A minibinder against a MarR-type helix-turn-helix protein from Listeriaceae

The starting design was a helical minibinder of 79 residues, set against an HTH marR-type domain-containing protein from Listeriaceae.

Target sequence: MAGRYEIIAKSMSIVNRCGNTFKLNRLKEYGLGVGQLRYITTLYHHGGLSQDTIVKRFMVDKANVARHIQRLEDLGMIRREVDQTDKRKHLIYLTEKGQEVQPIIEETMKAWSGILTDGFTEEEREQLVHLLVRMAENAQNFQEEVSGDEGTE

Starting binder sequence: MSPDERLLARVARELIAEFRRVVAEPGRVSEEELRRKARRVGFRFLAYGLSYIPEAAAELRKLASDNSPALEEEVDIFL

Predicted starting complex, target first:
């Protein structure tokens, strides 16, 4: 009999796998991978961000961020500009092509959430949201605690 | 209001109230612990999707900036 923690991991894996397929099918004509969608959404709402700010916001290693930024630049989704207040820094912006993808991302995410919660009551949906945010927070706190053991916070 | 809007409004009020309590105790916890608590509130704003609601994001940012540039930095990461 599987333990409860195996059930959590397996269920999350199924949701993630099916969600990736759903998202890729809706976004394949743009050449986007699932991991790039949050970059577009973040830049859409903020305008200009440095790579260092993105690293801090996403809590992902610098090399990973650099790869995603390079891919988005190759696809014509982002551009770089020198920061006029600190010319050693570059700010990353969406291009017009990148901006046009955001409504499609929003529609895709809304449709997927609707599929996942089909048949749920209002109370079940609210409880699900809170539990998922708690899990995300536990994961982020664990990652910060491991990083903090290196001597700086 | 829709059920989602009611949920977001309630969560925003609760997180703002939590942040007000955090900033009301600057002498009782270390600066590092204070920054960590502010970052937690900012992360939850992002996780619930409140960071994309301009009025909610502005309220949290103003509350942080009214208290210190350091707290503003911690929440701005997520707003």
């Amino acid at each position: 009999m599987a333990g409860r923690y195996e059930i959590i991991a397996k269920s999350m894996s199924i949701v993630n796998r099916c969600g990736n397929t759903f998202k890729l099918n809706r976004l394949k004509e743009y050449g986007l991978g699932v991991g790039q969608l949050r970059y577009i959404t973040t830049l859409y709402h903020h305008g200009g961000l440095s790579q260092d700010t993105i690293v801090k916001r996403f809590m992902v290693d610098k090399a990973n961020v650099a790869r995603h930024i390079q891919r988005l630049e190759d696809l014509g989704m982002i551009r770089r500009e020198v920061d006029q207040t600190d010319k050693r820094k570059h700010l990353i912006y969406l291009t017009e092509k990148g901006q046009e993808v955001q409504p499609i991302i929003e529609e895709t995410m809304k449709a997927w959430s609707g599929i996942l919660t089909d048949g749920f009551t209002e109370e079940e949906r609210e409880q699900l949201v809170h539990l998922l945010v708690r899990m995300a927070e536990n994961a982020q706190n664990f990652q910060e605690e491991v990083s903090g053991d290196e001597g700086t916070e | 209001m829709s059920p989602d809007e009611r949920l977001l409004a309630r969560v925003a009020r609760e997180l703002i109230a939590e942040f007000r309590r955090v900033v009301a105790e600057p002498g009782r916890v270390s600066e590092e612990e204070l920054r960590r608590k502010a970052r937690r509130v900012g992360f939850r704003f992002l996780a619930y999707g409140l960071s994309y609601i301009p009025e909610a994001a502005a309220e949290l940012r103003k509350l942080a900036s009214d208290n210190s540039p350091a707290l503003e930095e911690e929440v701005d990461i997520f707003l």

All structures and binding outcomes described here were computational estimates, and none was measured.

The binder's first two helices lay along the target helix running from Glu122 to Glu144. Binder residues Leu7, Phe43, Ala47 and Tyr48 covered its nonpolar patch around Val129, Val133 and Ala136, while several arginines paired with the surrounding glutamates. At a second site, binder Tyr52 rested on target Thr41 and His45, and the binder's tail made backbone hydrogen bonds to target Arg57 and His46.

With F43H, predicted affinity fell sharply. Phe43, in the binder's second helix, had lain against target Ala136, Glu137 and Gln140. The smaller, more polar histidine may have covered this surface poorly, but the variant could not be placed reliably on the target.

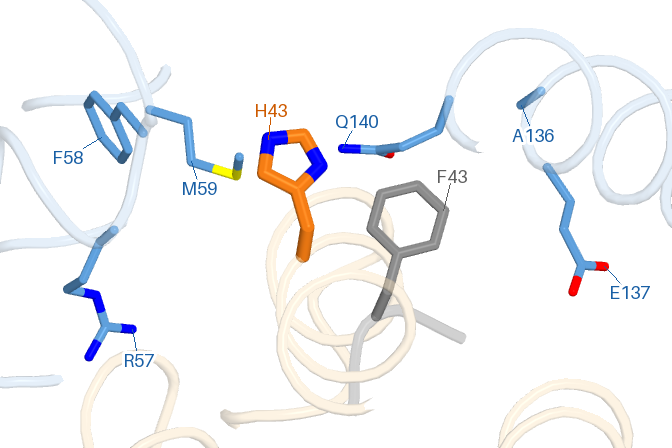
F43H near target Arg57, Phe58, Met59, Ala136, Glu137 and Gln140, with the old side chain gray, the new one orange and target residues blue. Here and below, any dashes link polar atoms that lie close in one sampled model; some don't hold up in repeat predictions, and the text doesn't count them.

The variant L7F+Y52R was inferior to the starting design by the score. In the first helix, Phe7 kept the leucine's contacts with target Glu126 and Val129 and added His130, but Arg52 gave up the tyrosine's packing on target Thr41 and His45. Binder Asp4 also came near the like-charged target Glu122, and binder Arg40 stopped packing against Glu137. Loss of the loop tyrosine was a plausible cause, though it was not tested alone.

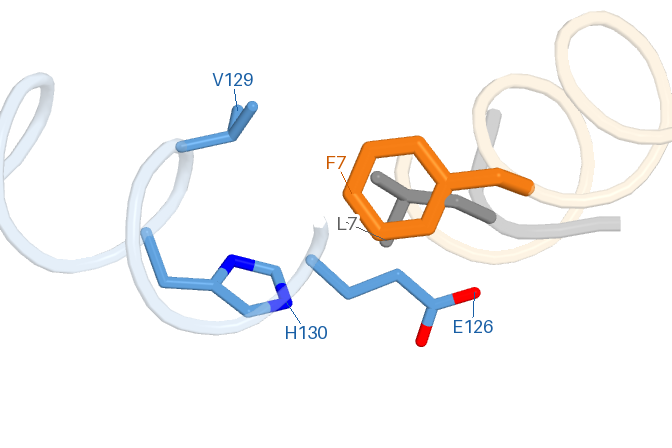
L7F beside target Glu126, Val129 and His130.

L7F+F43R raised predicted affinity and became the best design so far. Phe7 again reached target His130, and binder Asp4 again approached Glu122. Arg43 exchanged the phenylalanine's packing for a salt bridge to target Glu144, a pairing suited to its long, positively charged side chain. Both substitutions were carried forward, and neither could be credited separately.

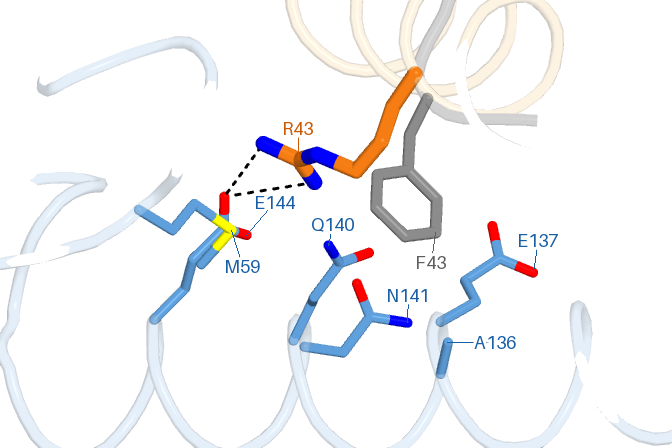
F43R among target Ala136, Glu137, Gln140, Asn141 and Glu144.

P54K left predicted affinity essentially unchanged and was not kept. Neither proline nor lysine made a lasting contact with the target from this position in the third helix.

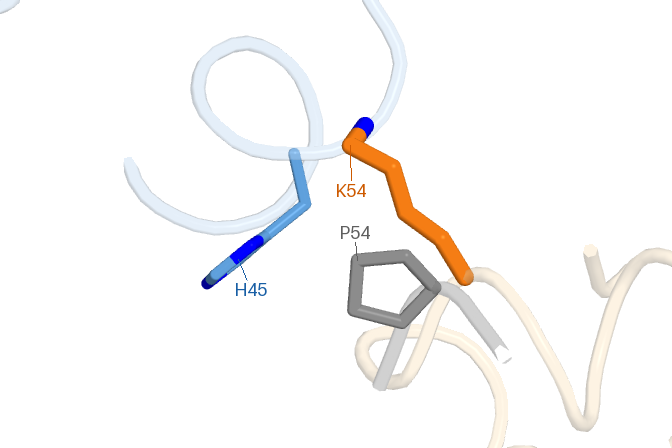
P54K shown with target His45.

R39Y was computed to be favorable and joined the best design so far. Arg39, in the second helix, had paired with target Glu144 at the start but by now had no stable partner. Tyrosine both lay against Glu144 and hydrogen-bonded to it, while binder Arg43 gained packing on target Gln140 and hydrogen bonds to Gln140 and Asn141. This polar network apparently outweighed the packing lost by binder Arg40 on Glu137 and binder Ile77 on Arg57.

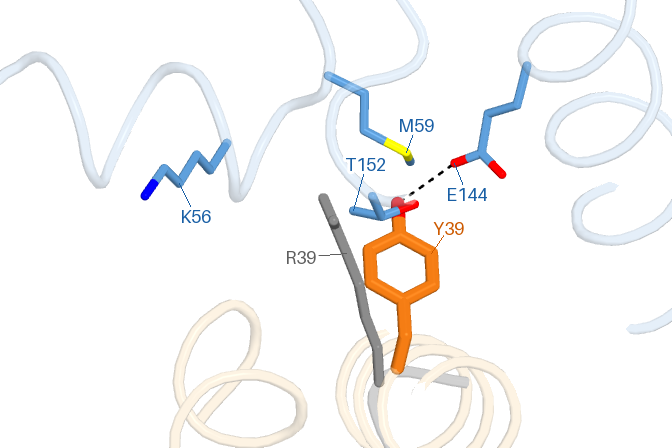
R39Y with target Lys56, Met59, Glu144 and Thr152.

L46Y was about level with the best design so far by the score and was set aside. Leu46, in the second helix, leaned on target Arg57, and tyrosine kept that contact while adding a hydrogen bond to target Thr42. The binder's tail, however, lost backbone hydrogen bonds to Arg57 and His46, which may have cancelled the gain.

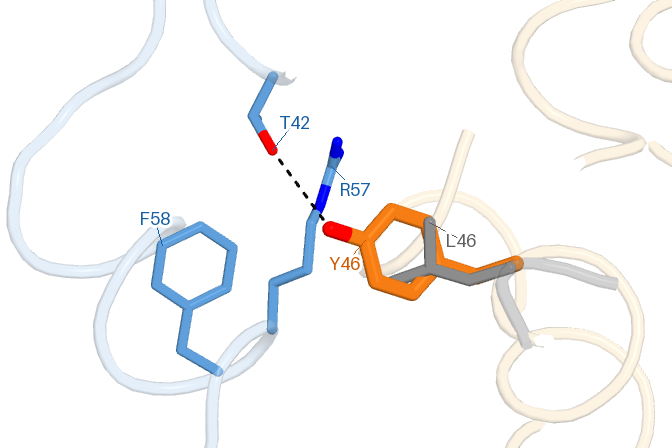
L46Y beside target Thr42, Arg57 and Phe58.

S51Y was predicted to destabilize the complex. The loop serine had only grazed target Arg57, whereas tyrosine settled against target His45, and the neighboring binder Tyr52 gained a hydrogen bond to that histidine. These added contacts did not explain the decline.

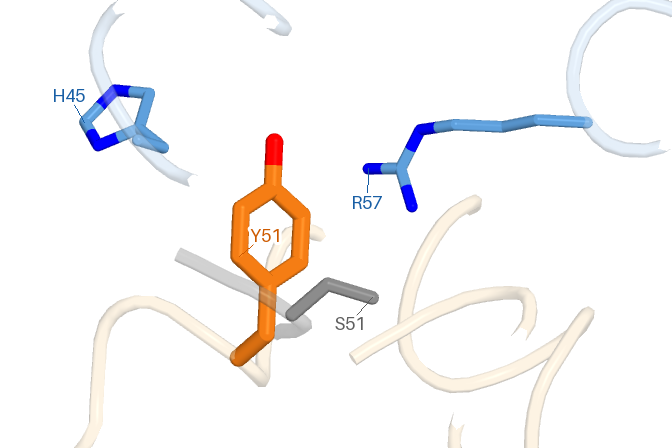
S51Y near target His45 and Arg57.

L46F was computed to be roughly neutral, so leucine stayed. The ring extended the packing from target Arg57 to Phe58, but binder Phe78 lost its backbone hydrogen bond to Arg57. As with tyrosine, a larger residue here seemed to gain one contact at the tail's expense.

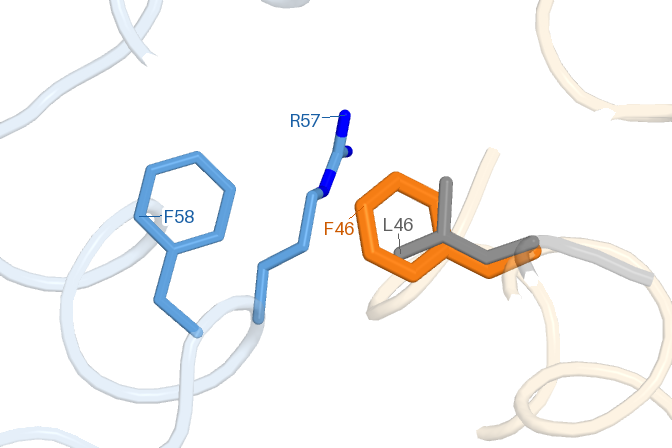
L46F beside target Arg57 and Phe58.

Y48H was far inferior by the score. Tyr48, in the second helix, had spanned target Val129, His130 and Val133 and hydrogen-bonded to His130. Histidine touched only Val133, suggesting that it was too short to cover the patch. Farther along the helix, binder Tyr39 lost its hold on target Glu144, which gained a salt bridge to binder Arg40.

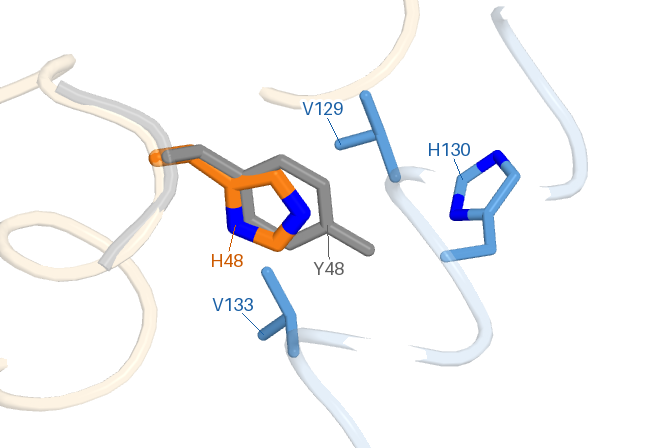
Y48H with target Val129, His130 and Val133.

F78Q caused a large fall in predicted affinity. This position in the fourth helix kept its backbone hydrogen bond to target Arg57, but binder Arg43 turned to the Arg57 backbone, losing its packing on Gln140, its hydrogen bond to Asn141 and its salt bridge to Glu144. The phenylalanine may therefore have acted indirectly, by supporting the arrangement around Arg43.

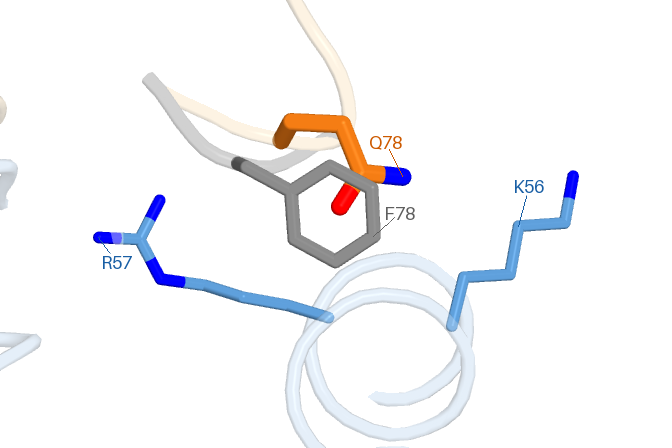
F78Q near target Lys56 and Arg57.

Y48Q was computed to be strongly unfavorable. Like histidine, glutamine retained only target Val133. Binder Phe7 also lost target His130, Ala47 lost Val133, and Tyr39 lost its hydrogen bond to Glu144. New contacts from binder Arg40 to target Asn141, Glu144 and Glu145 evidently did not compensate.

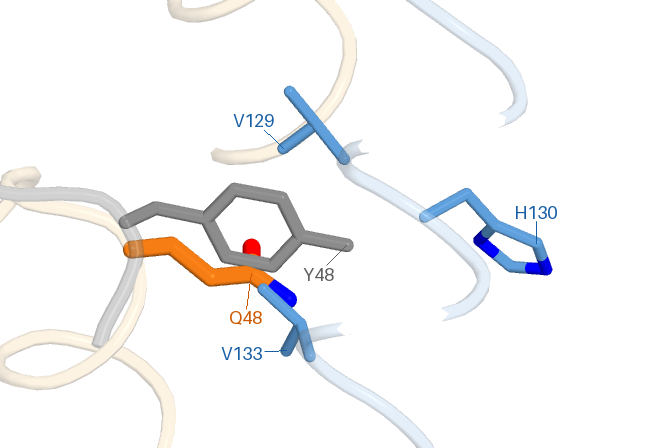
Y48Q beside target Val129, His130 and Val133.

Y48W was predicted to destabilize the complex greatly. Tryptophan still covered target Val129, His130 and Val133, but without the hydrogen bond to His130. Binder Ala47 and Tyr39 lost their contacts with Val133 and Glu144 respectively, and binder Arg40 paired with Glu144. Aromatic bulk alone thus seemed insufficient, and the site probably depended on both the shape and the hydroxyl of tyrosine.

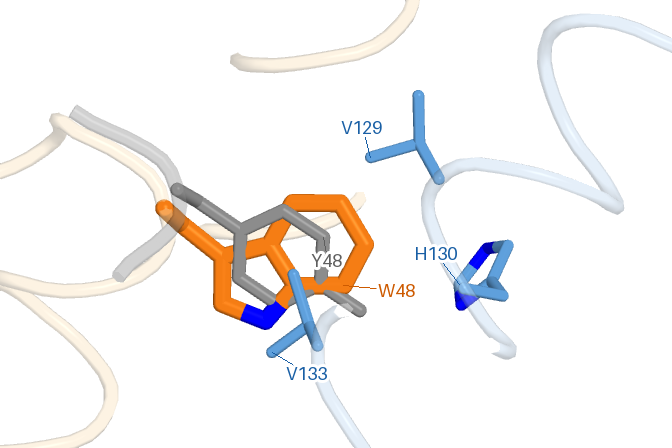
Y48W against target Val129, His130 and Val133.

Predicted affinity fell with L79H. The binder's terminal leucine had made a backbone hydrogen bond to target His46, whereas histidine only brushed His46, Gly48 and Leu49. Binder Tyr52 gained packing on His46, but binder Arg43 again left Asn141 and Glu144 for the target's Arg57 backbone. Either the loosened tail or that rearrangement could have been responsible.

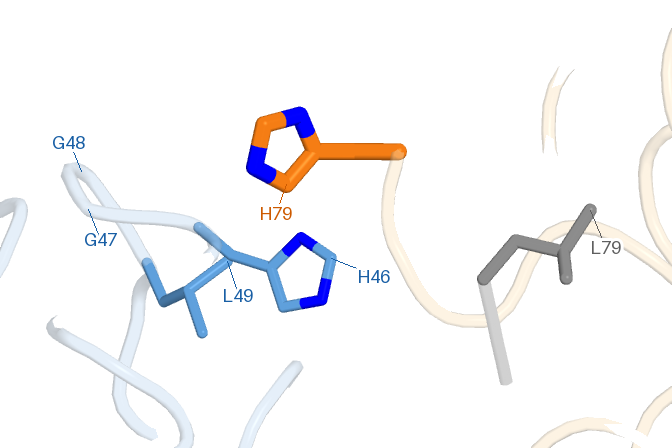
L79H near target His46, Gly47, Gly48 and Leu49, with the old binder laid onto the new pose.

A47L was predicted to stabilize the complex and was added to the best design so far. Alanine, in the second helix, had reached only target Val133. Leucine also lay against Ala136, Glu137 and Gln140, with no contacts lost elsewhere. Binder Phe43 had originally covered these same residues, so the larger nonpolar side chain probably filled space left open after F43R.

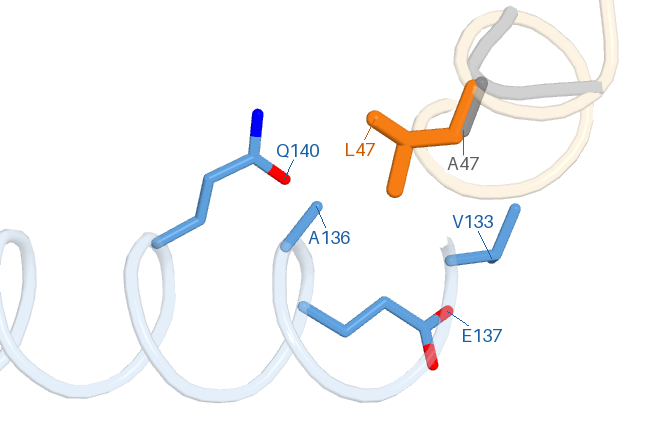
A47L among target Val133, Ala136, Glu137 and Gln140.

P3R made no appreciable difference to predicted affinity and was not adopted. Proline, at the beginning of the first helix, had only skimmed target Glu122, while arginine packed against it and formed a salt bridge. An ion pair at the rim of an interface competes with water, which may explain the lack of benefit.

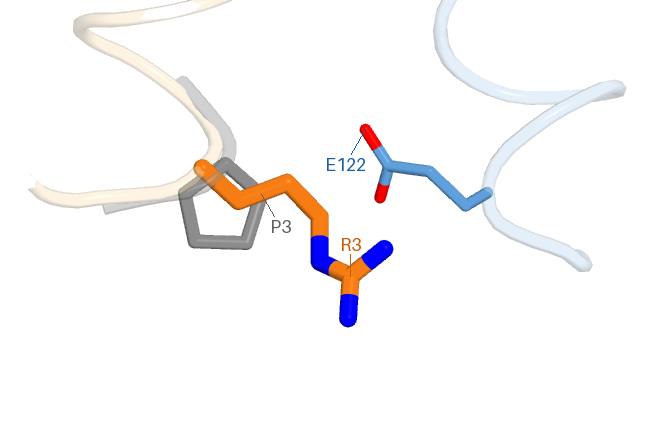
P3R beside target Glu122.

L46I was inferior by the score. Leucine's packing against target Arg57 dwindled to a glancing contact. Isoleucine branches closer to the backbone and presumably lacked the reach that leucine, phenylalanine and tyrosine had shared.

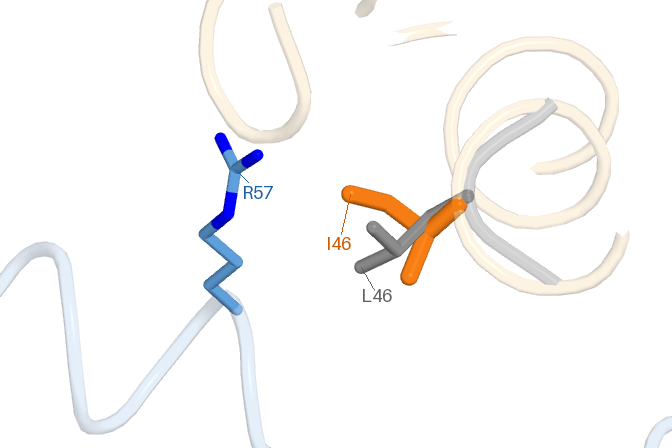
L46I beside target Arg57.

With R44V+L47Q, predicted affinity dropped steeply, and no dependable bound arrangement emerged. Binder Arg44 had packed against target Glu137 and formed a salt bridge with it, and Leu47 had covered the surface from Val133 to Gln140. The pair removed a complementary charge and put a polar amide in place of a hydrophobic side chain, but their separate costs remained unknown.

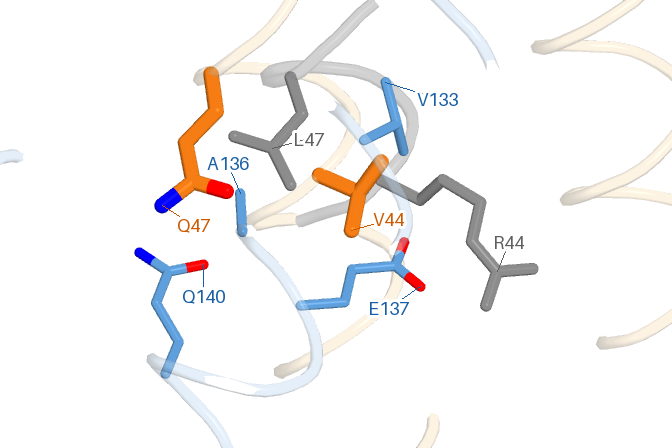
R44V+L47Q with target Val133, Ala136, Glu137 and Gln140.

Y39D+L46Y was computed to be unfavorable. Asp39 replaced the tyrosine's hydrogen bond and packing with a negative charge close to target Glu144, while Tyr46 preserved the contact with target Arg57. Binder Arg43 lost its hydrogen bond to Asn141, although binder Arg40 gained a salt bridge to Glu137. Since L46Y alone had been neutral in an earlier background, the aspartate was the likelier cause.

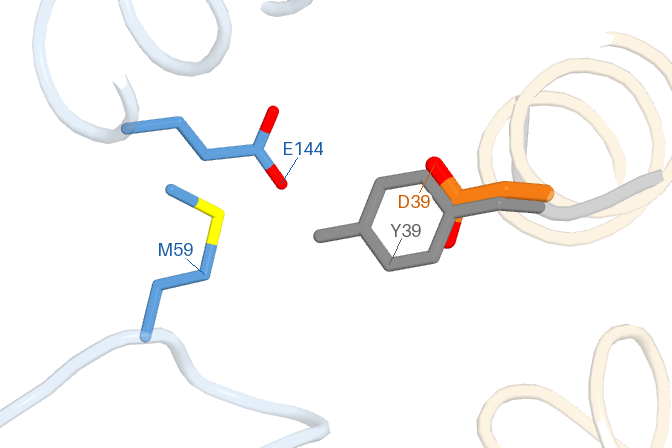
Y39D near target Met59 and Glu144.

F78Y lowered predicted affinity. With the added hydroxyl, the residue lost its backbone hydrogen bond to target Arg57 and scarcely met that residue. Binder Arg43 shifted to the Arg57 backbone and gave up the same contacts with target Gln140, Asn141 and Glu144 as in F78Q, again suggesting that the tail and the second helix were coupled.

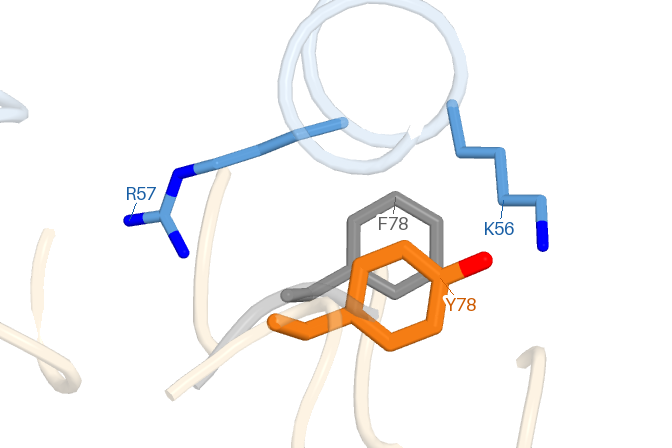
F78Y near target Lys56 and Arg57.

The best design overall carried L7F+R39Y+F43R+A47L. It was far superior to the starting design by the score, and its interface was predicted with confidence.

Final binder sequence: MSPDERFLARVARELIAEFRRVVAEPGRVSEEELRRKAYRVGRRFLLYGLSYIPEAAAELRKLASDNSPALEEEVDIFL

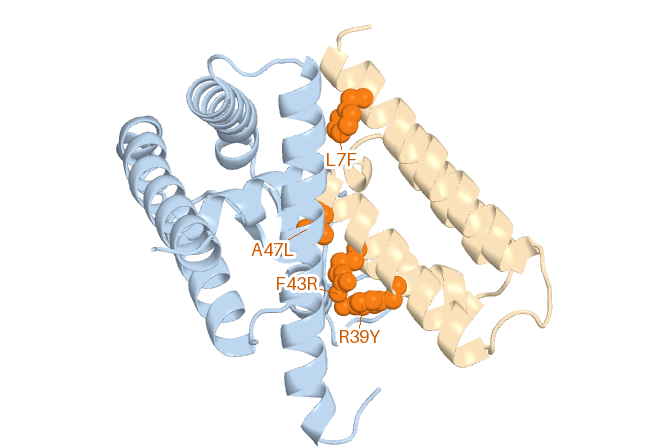
The whole final complex, with the target pale blue, the binder pale orange and the side chains that differ from the start as orange spheres.

The predictions favored a binder that covered the target's nonpolar patch from Val129 to Ala136 and met the surrounding glutamates with positive charges or hydrogen-bond donors. At the center, this meant leucine at binder position 47 and tyrosine at 48, where histidine, glutamine and tryptophan all fared far worse. Toward target Gln140, Asn141 and Glu144, it meant tyrosine at 39 alongside arginine at 43. Binder Phe7 extended the packing, and Arg10 and Arg44 paired with target Glu126 and Glu137, although their individual contributions, like that of Arg43, were not isolated.

At the second site, the predictions favored keeping binder Phe78 and Leu79, probably Tyr52, and a side chain at 46 able to reach target Arg57, for which leucine sufficed. They argued against histidine at 43, isoleucine at 46, tyrosine at 51, more polar residues at 78 and 79, and probably an acidic residue facing target Glu144. Extra contacts brought no predicted gain when they lay at the rim near target Glu122 or came at the cost of the tail's backbone hydrogen bonds.